# Fitting a nanobody to a phage protein

How can a binder cover greasy side chains without stranding the polar groups among them? This site on a phage protein mixes aromatic and aliphatic residues with charges and backbone groups, which need new partners when water is displaced.

Target sequence: MAKYRKKPVEVEAFLFDVDPAPDWFIEKTNSREIVLGYEMDSVFCLIPTLEGQMYGSAGDYIIKGIQGEIYPCKADIFEATYEKVE

Starting nanobody: QVQLQESGGGLVQAGGSLRLSCAASGRTRSILIVGWFRQAPGKEREFVAAINHVFRITKYVDSVKGRFTISRDNSKNTVYLEMNSLKPEDTAVYYCGARLLSSDYRLDWEEMDYWGQGTQVTVSS

Structure prediction before any mutation:
Amino acid sequence: MAKYRKKPVEVEAFLFDVDPAPDWFIEKTNSREIVLGYEMDSVFCLIPTLEGQMYGSAGDYIIKGIQGEIYPCKADIFEATYEKVE
Amino acid sequence: QVQLQESGGGLVQAGGSLRLSCAASGRTRSILIVGWFRQAPGKEREFVAAINHVFRITKYVDSVKGRFTISRDNSKNTVYLEMNSLKPEDTAVYYCGARLLSSDYRLDWEEMDYWGQGTQVTVSS
Repeated sequence: MAKYRKKPVEVEAFLFDVDPAPDWFIEKTNSREIVLGYEMDSVFCLIPTLEGQMYGSAGDYIIKGIQGEIYPCKADIFEATYEKVE
Repeated sequence: QVQLQESGGGLVQAGGSLRLSCAASGRTRSILIVGWFRQAPGKEREFVAAINHVFRITKYVDSVKGRFTISRDNSKNTVYLEMNSLKPEDTAVYYCGARLLSSDYRLDWEEMDYWGQGTQVTVSS
């Protein structure tokens, strides 16, 4: 059995509905690639990914990967797997 | 249902300042955008400024950039338009509008679901 180590990368991220949205997220909502909605007194976003459409809730991180891919991540998972640089 | 009430209009000399308020009531938690529009006699209503509550960004028409500031209070139920360096051409009835975020969520800075009654701003030379 071969063992592998994931290459280290730095990504851009923001807290949805908490931080000001960056231009790269706004542009995707303007083009309707990322779709905003509202349910149960909370905002959400629907983000297409290679693995299917993903649901981002208020307070989730929205991540922009090094290849420009955008995806949501639960805050507790993000904080357990990423550390802030600078 | 959302109800909007403008206040803060009045008569002011050129170069003066006014602060307009747009108080929202009802189902305000779903408000996506609050915008200010104005209509001078004989003209069509025009966009002035708006604030997007989700993206926490603002937009202004070019003629007011640097002079007007849109903001909201901590309750998020009141949006302000601070108008500085006022000119006679700013004379108009000012309306606030609100756009709700819904399942048909087209993001448009100027499309509004609800309107206030308007407040008069008159700038004398």

All structures and binding outcomes here are computed, and none is measured. Numbering runs sequentially along each chain, without an antibody scheme. Mutations are always in the binder, and each design is compared with the working design, the best so far.

## S30→F

How does binding respond to S30→F?

It is predicted to stay about the same, so the starting design is kept. Serine at this CDR1 position already rests against target Y38, and the larger phenyl ring finds no further partner.

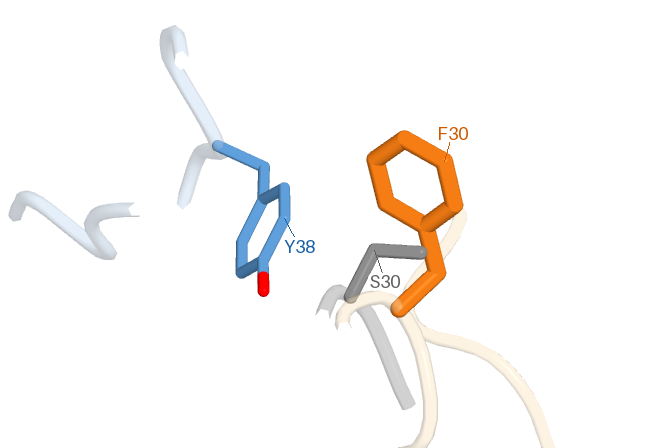
S30→F beside target Y38, with the old side chain gray, the new one orange and target residues blue. The close-ups each come from a single predicted structure, whose polar contacts are dashed; the discussion ignores those that don't recur across predictions.

## I33→R + F55→L

How does I33→R + F55→L compare with the working design?

It is predicted to underperform and is dropped. In CDR2, F55 lies against target A21, F25, I26, T29 and L36, whereas binder I33 has no steady partner. The mutant cannot be placed reliably, so contacts cannot tell us which mutation is responsible.

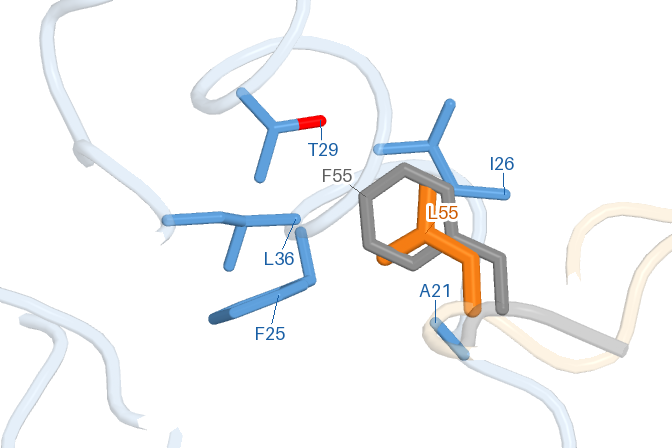
F55→L with target A21, F25, I26, T29 and L36.

## R29→G

Does R29→G push affinity up or down?

Up, by prediction, and this becomes the working design. R29 in CDR1 only grazes target Y38 and D41, and glycine still brushes Y38. Elsewhere, binder K76 and D104 gain salt bridges to target D17 and R32 respectively, and binder R56 hydrogen-bonds to the target V18 backbone. Glycine's flexibility may let the binder settle differently.

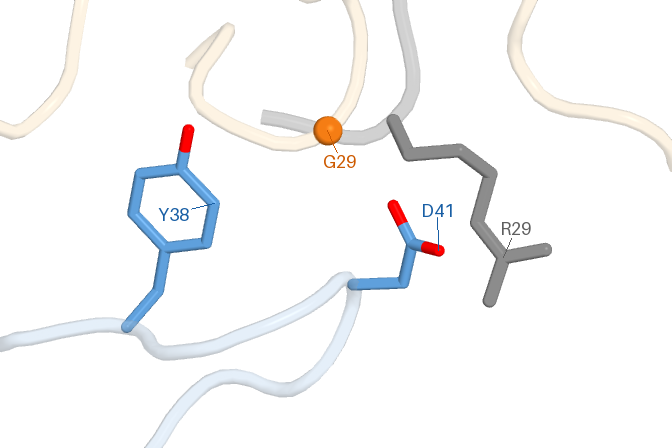
R29→G with target Y38 and D41.

## I57→Y + Y105→F

What is the verdict on I57→Y + Y105→F?

Strongly detrimental in the model, so neither is kept. Beforehand, I57 skims target A21 and I26, while Y105 in CDR3 leans on target V35 and L36. One mutation adds bulk and the other removes a hydroxyl, but with no dependable bound structure the cause stays open.

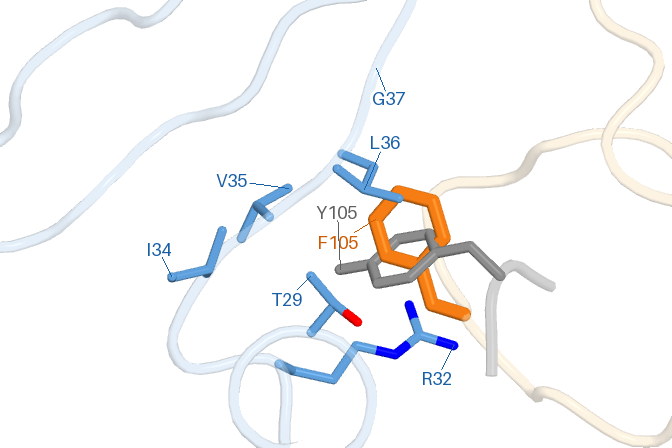
Y105→F, laid onto the earlier design's pose, with target T29, R32, V35 and L36.

## Y105→L + L107→D

Should Y105→L + L107→D be avoided?

Yes, predicted binding drops. Leucine at 105 keeps target L36 but loses V35. Aspartate at 107 touches target N30 without the former backbone hydrogen bond, and binder K76 loses its salt bridge. Either mutation could be responsible.

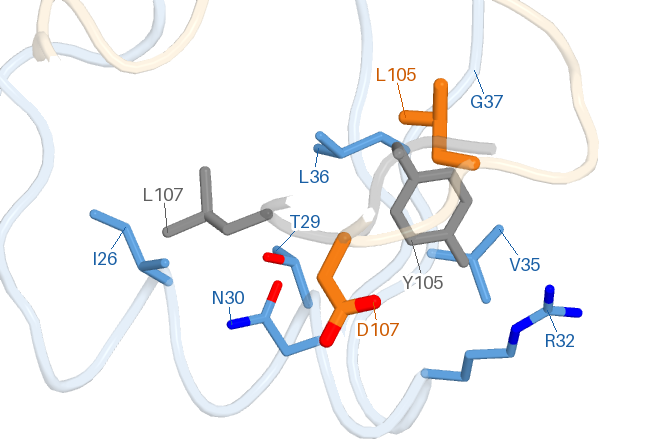
Y105→L + L107→D with target N30, V35 and L36.

## S30→F + F55→H

What happens to binding with S30→F + F55→H?

It is predicted to improve, and both mutations carry forward. F30 reaches target V43 as well as Y38. H55 gives up target L36 but keeps its other neighbours and the backbone bond to target A21, while adding a hydrogen bond to target T29. Histidine may suit this partly polar pocket, although S30→F was tested alone only before R29→G, so the credit remains shared.

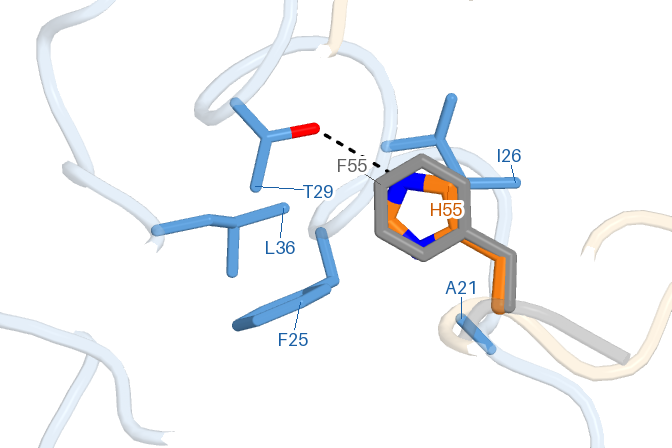
F55→H with target A21, F25, I26, T29 and L36.

## F30→M

How does F30→M measure up to the working design?

It is expected to fall far short, so F30 stays. Methionine keeps target Y38 but loses V43, and binder L107 parts from target I26. A rigid ring probably spans this patch better than a flexible chain.

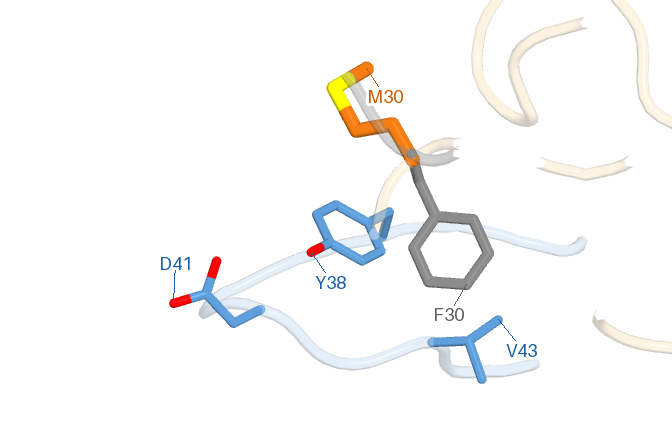
F30→M with target Y38, D41 and V43.

## H55→L

Which way does H55→L move affinity?

Sharply down in the prediction, so H55 stays. Leucine retains the backbone bond to target A21 and contact with target F25, but loses I26 and T29, including the hydrogen bond to the latter. Greasiness alone seems a poor substitute for a flat ring with a polar edge.

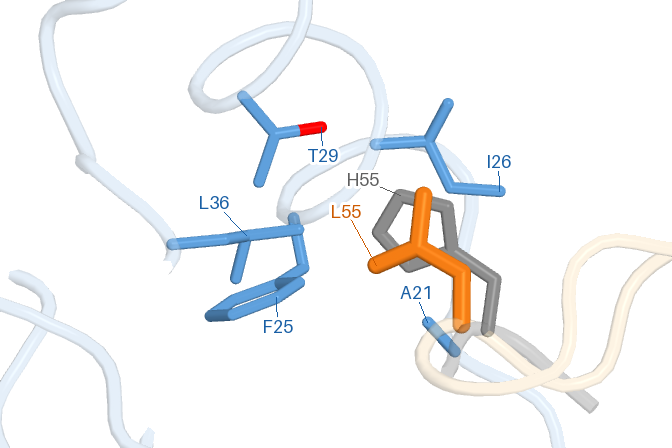
H55→L with target A21, F25, I26 and T29.

## I33→Q + R56→K

And the verdict on I33→Q + R56→K?

Beneficial, as modelled, and both join the working design. Position 33 still has no steady partner. K56 preserves the salt bridge to target D17 and contact with V18 and D19, but loses arginine's hydrogen bond to the D17 backbone. Binder Y105 gains a bond to the target L36 backbone, while binder K76 loses its salt bridge. These trades do not clearly explain the gain.

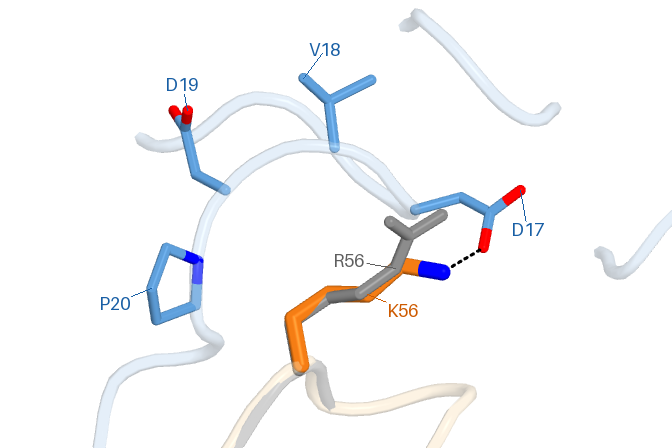
R56→K with target D17, V18, D19 and P20.

## V54→E + R106→L

Is V54→E + R106→L one to avoid?

Yes, computed binding falls steeply. In the working design, V54 nestles against target L36 and V43, and R106 meets target N30. Burying a carboxylate among hydrophobic side chains could be costly, but the mutant's placement is uncertain and neither mutation is tested alone.

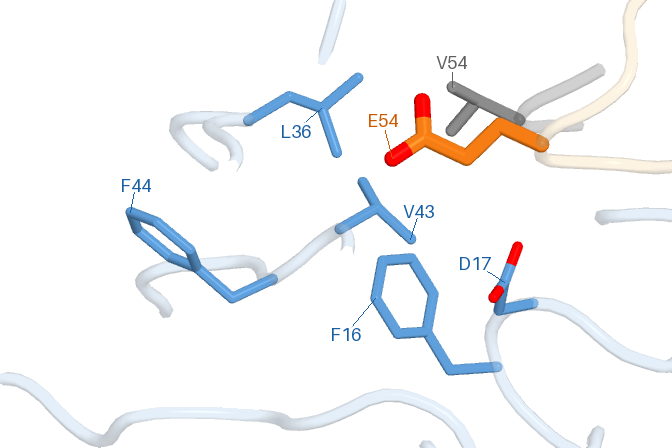
V54→E, laid onto the earlier design's pose, with target F16, D17, L36 and V43.

## Y105→M

What does Y105→M do to binding?

It impairs predicted binding and is set aside. Y105 lies against target T29, R32, V35 and L36 and hydrogen-bonds to the backbone of target I34 and L36. Methionine touches only target L36 and G37, which suggests that tyrosine's breadth, its hydrogen bonding or both matter.

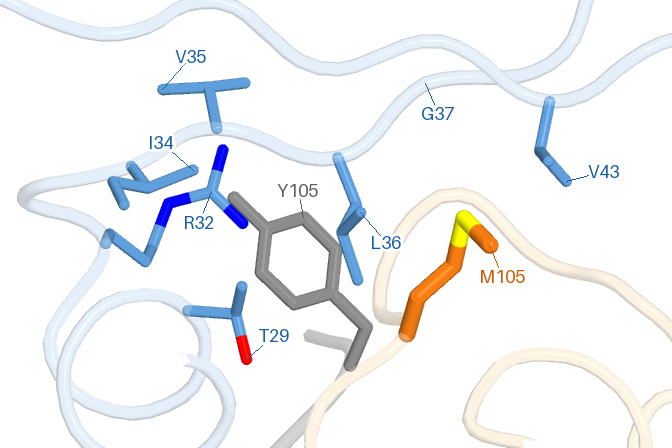
Y105→M with target T29, R32, I34, V35, L36 and G37.

## F30→Y + H53→I

How does F30→Y + H53→I fare against the working design?

It is predicted to outperform it, and takes its place. Y30 keeps target Y38, D41 and V43 and adds S42, a polar neighbour that may suit its hydroxyl. Position 53 only grazes target D17 before and after. The visible change is at 30, but either mutation could contribute.

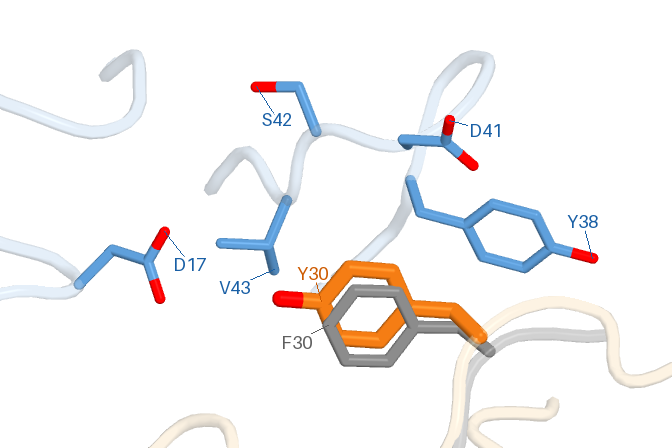
F30→Y with target Y38, D41, S42 and V43.

## G29→D

Does G29→D raise or lower affinity?

Neither, it seems from the prediction, so G29 stays. Aspartate turns a glancing contact with target Y38 into a hydrogen bond. The cost of shedding water or losing glycine's flexibility may cancel the benefit.

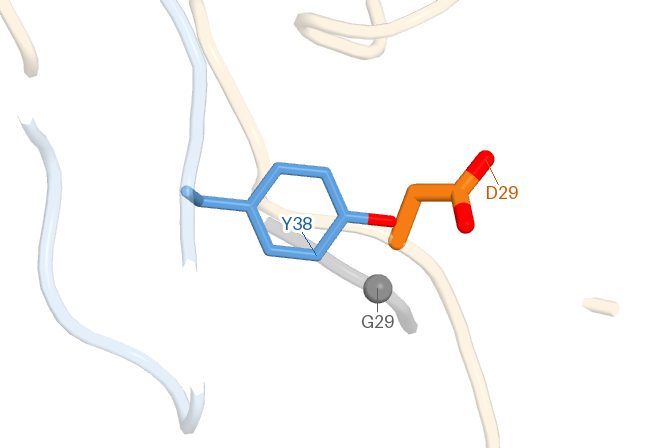
G29→D with target Y38.

## Y105→F + R106→K

How should Y105→F + R106→K be judged?

As detrimental to modelled binding, so neither is kept. K106 touches target N30 as arginine does. F105 retains contact with target T29, V35 and L36 but loses R32 and the hydrogen bonds to R32 and the L36 backbone. The missing hydroxyl is a plausible cause, though it is not isolated.

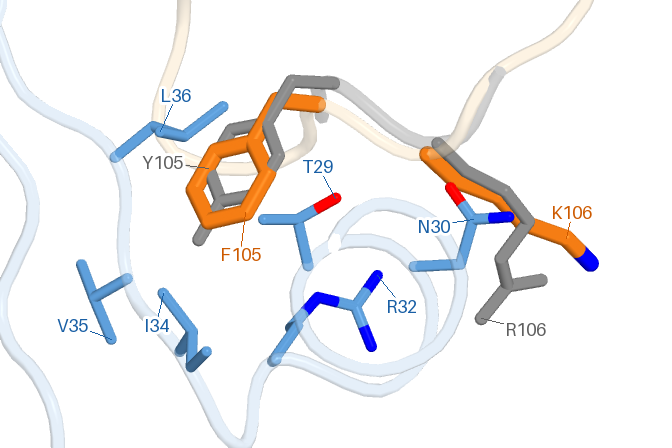
Y105→F + R106→K with target T29, N30, R32, V35 and L36.

## Y105→K + L107→G

Should a designer steer clear of Y105→K + L107→G?

Yes, binding is expected to weaken. K105 makes a backbone hydrogen bond to target R32 but abandons tyrosine's broad contact. G107 loses target I26 and the bond to target N30, which it now scarcely reaches. Together they probably leave CDR3 too little hydrophobic contact.

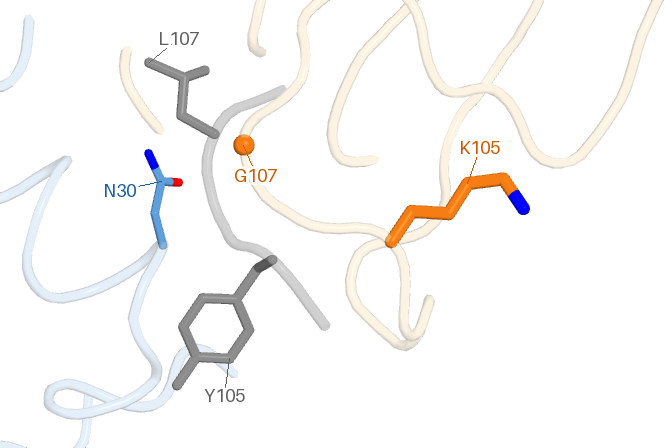
Y105→K + L107→G near target N30, with the old binder laid onto the new pose.

## Y105→H + L107→Y

What is the binding outcome of Y105→H + L107→Y?

Predicted binding is greatly impaired, and the pair is dropped. H105 merely brushes target R32, while Y107 meets target N30 without leucine's backbone bond or its contact with target I26. Rings alone apparently cannot reproduce the earlier fit.

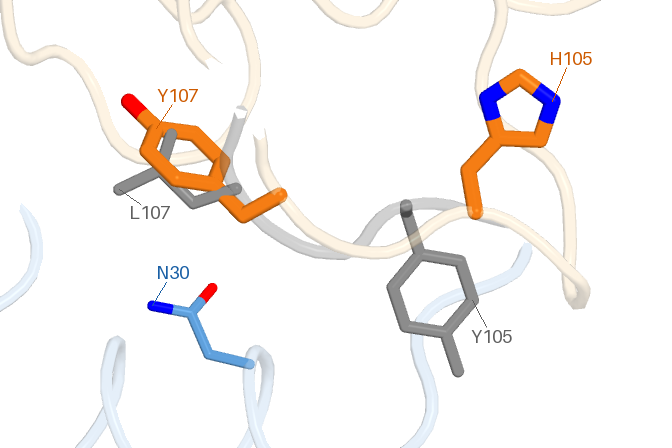
Y105→H + L107→Y near target N30, with the old binder laid onto the new pose.

## H55→L + L107→N

Does affinity rise or fall with H55→L + L107→N?

It falls a long way in the model, so the working design stands. L55 loses target T29 and its hydrogen bond. N107 keeps the backbone bond to target N30 but loses I26, and binder Y105 no longer nestles against target R32 and V35. H55→L is strongly unfavorable alone in an earlier design, so it may explain much of this loss.

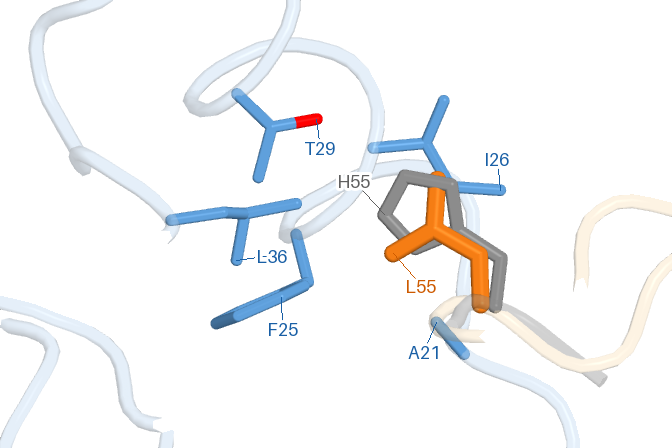
H55→L with target A21, F25, I26 and T29.

## R29→G + S30→Y + I33→Q + H53→I + F55→H + R56→K

Which design is best overall?

The one carrying these mutations is predicted to bind far better than the start, with a confidently modelled interface.

Final sequence: QVQLQESGGGLVQAGGSLRLSCAASGRTGYILQVGWFRQAPGKEREFVAAINIVHKITKYVDSVKGRFTISRDNSKNTVYLEMNSLKPEDTAVYYCGARLLSSDYRLDWEEMDYWGQGTQVTVSS

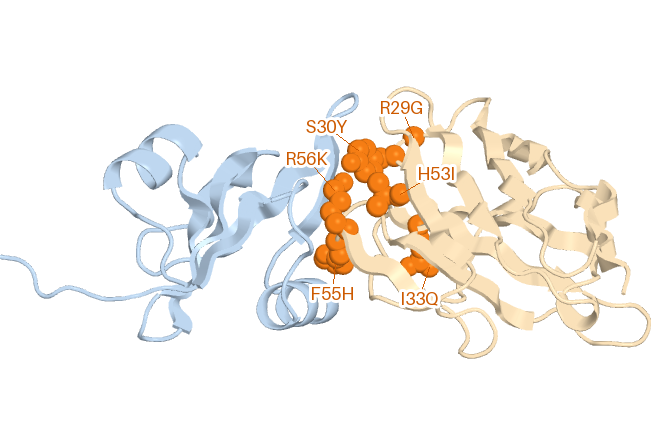
The whole final complex, with the target pale blue, the binder pale orange and side chains that differ from the start as orange spheres.

What does this target want from a binder?

The predictions favor rings with polar edges at three binder positions: Y30 across target Y38 and V43, H55 between target A21 and T29, and Y105 along target R32 to L36. Around them, the best design keeps a positive charge at 56 for target D17, and aliphatic side chains at 54, 101 and 107 for target V43, Y38 and I26 respectively. At binder position 29, glycine is favored over arginine, and aspartate does about as well as glycine.

The predictions argue most clearly against methionine at 30 or 105 and leucine at 55. Every design that replaces Y105 fares worse. So do those that put a charge at 54 or replace L107, though that evidence comes only from paired mutations.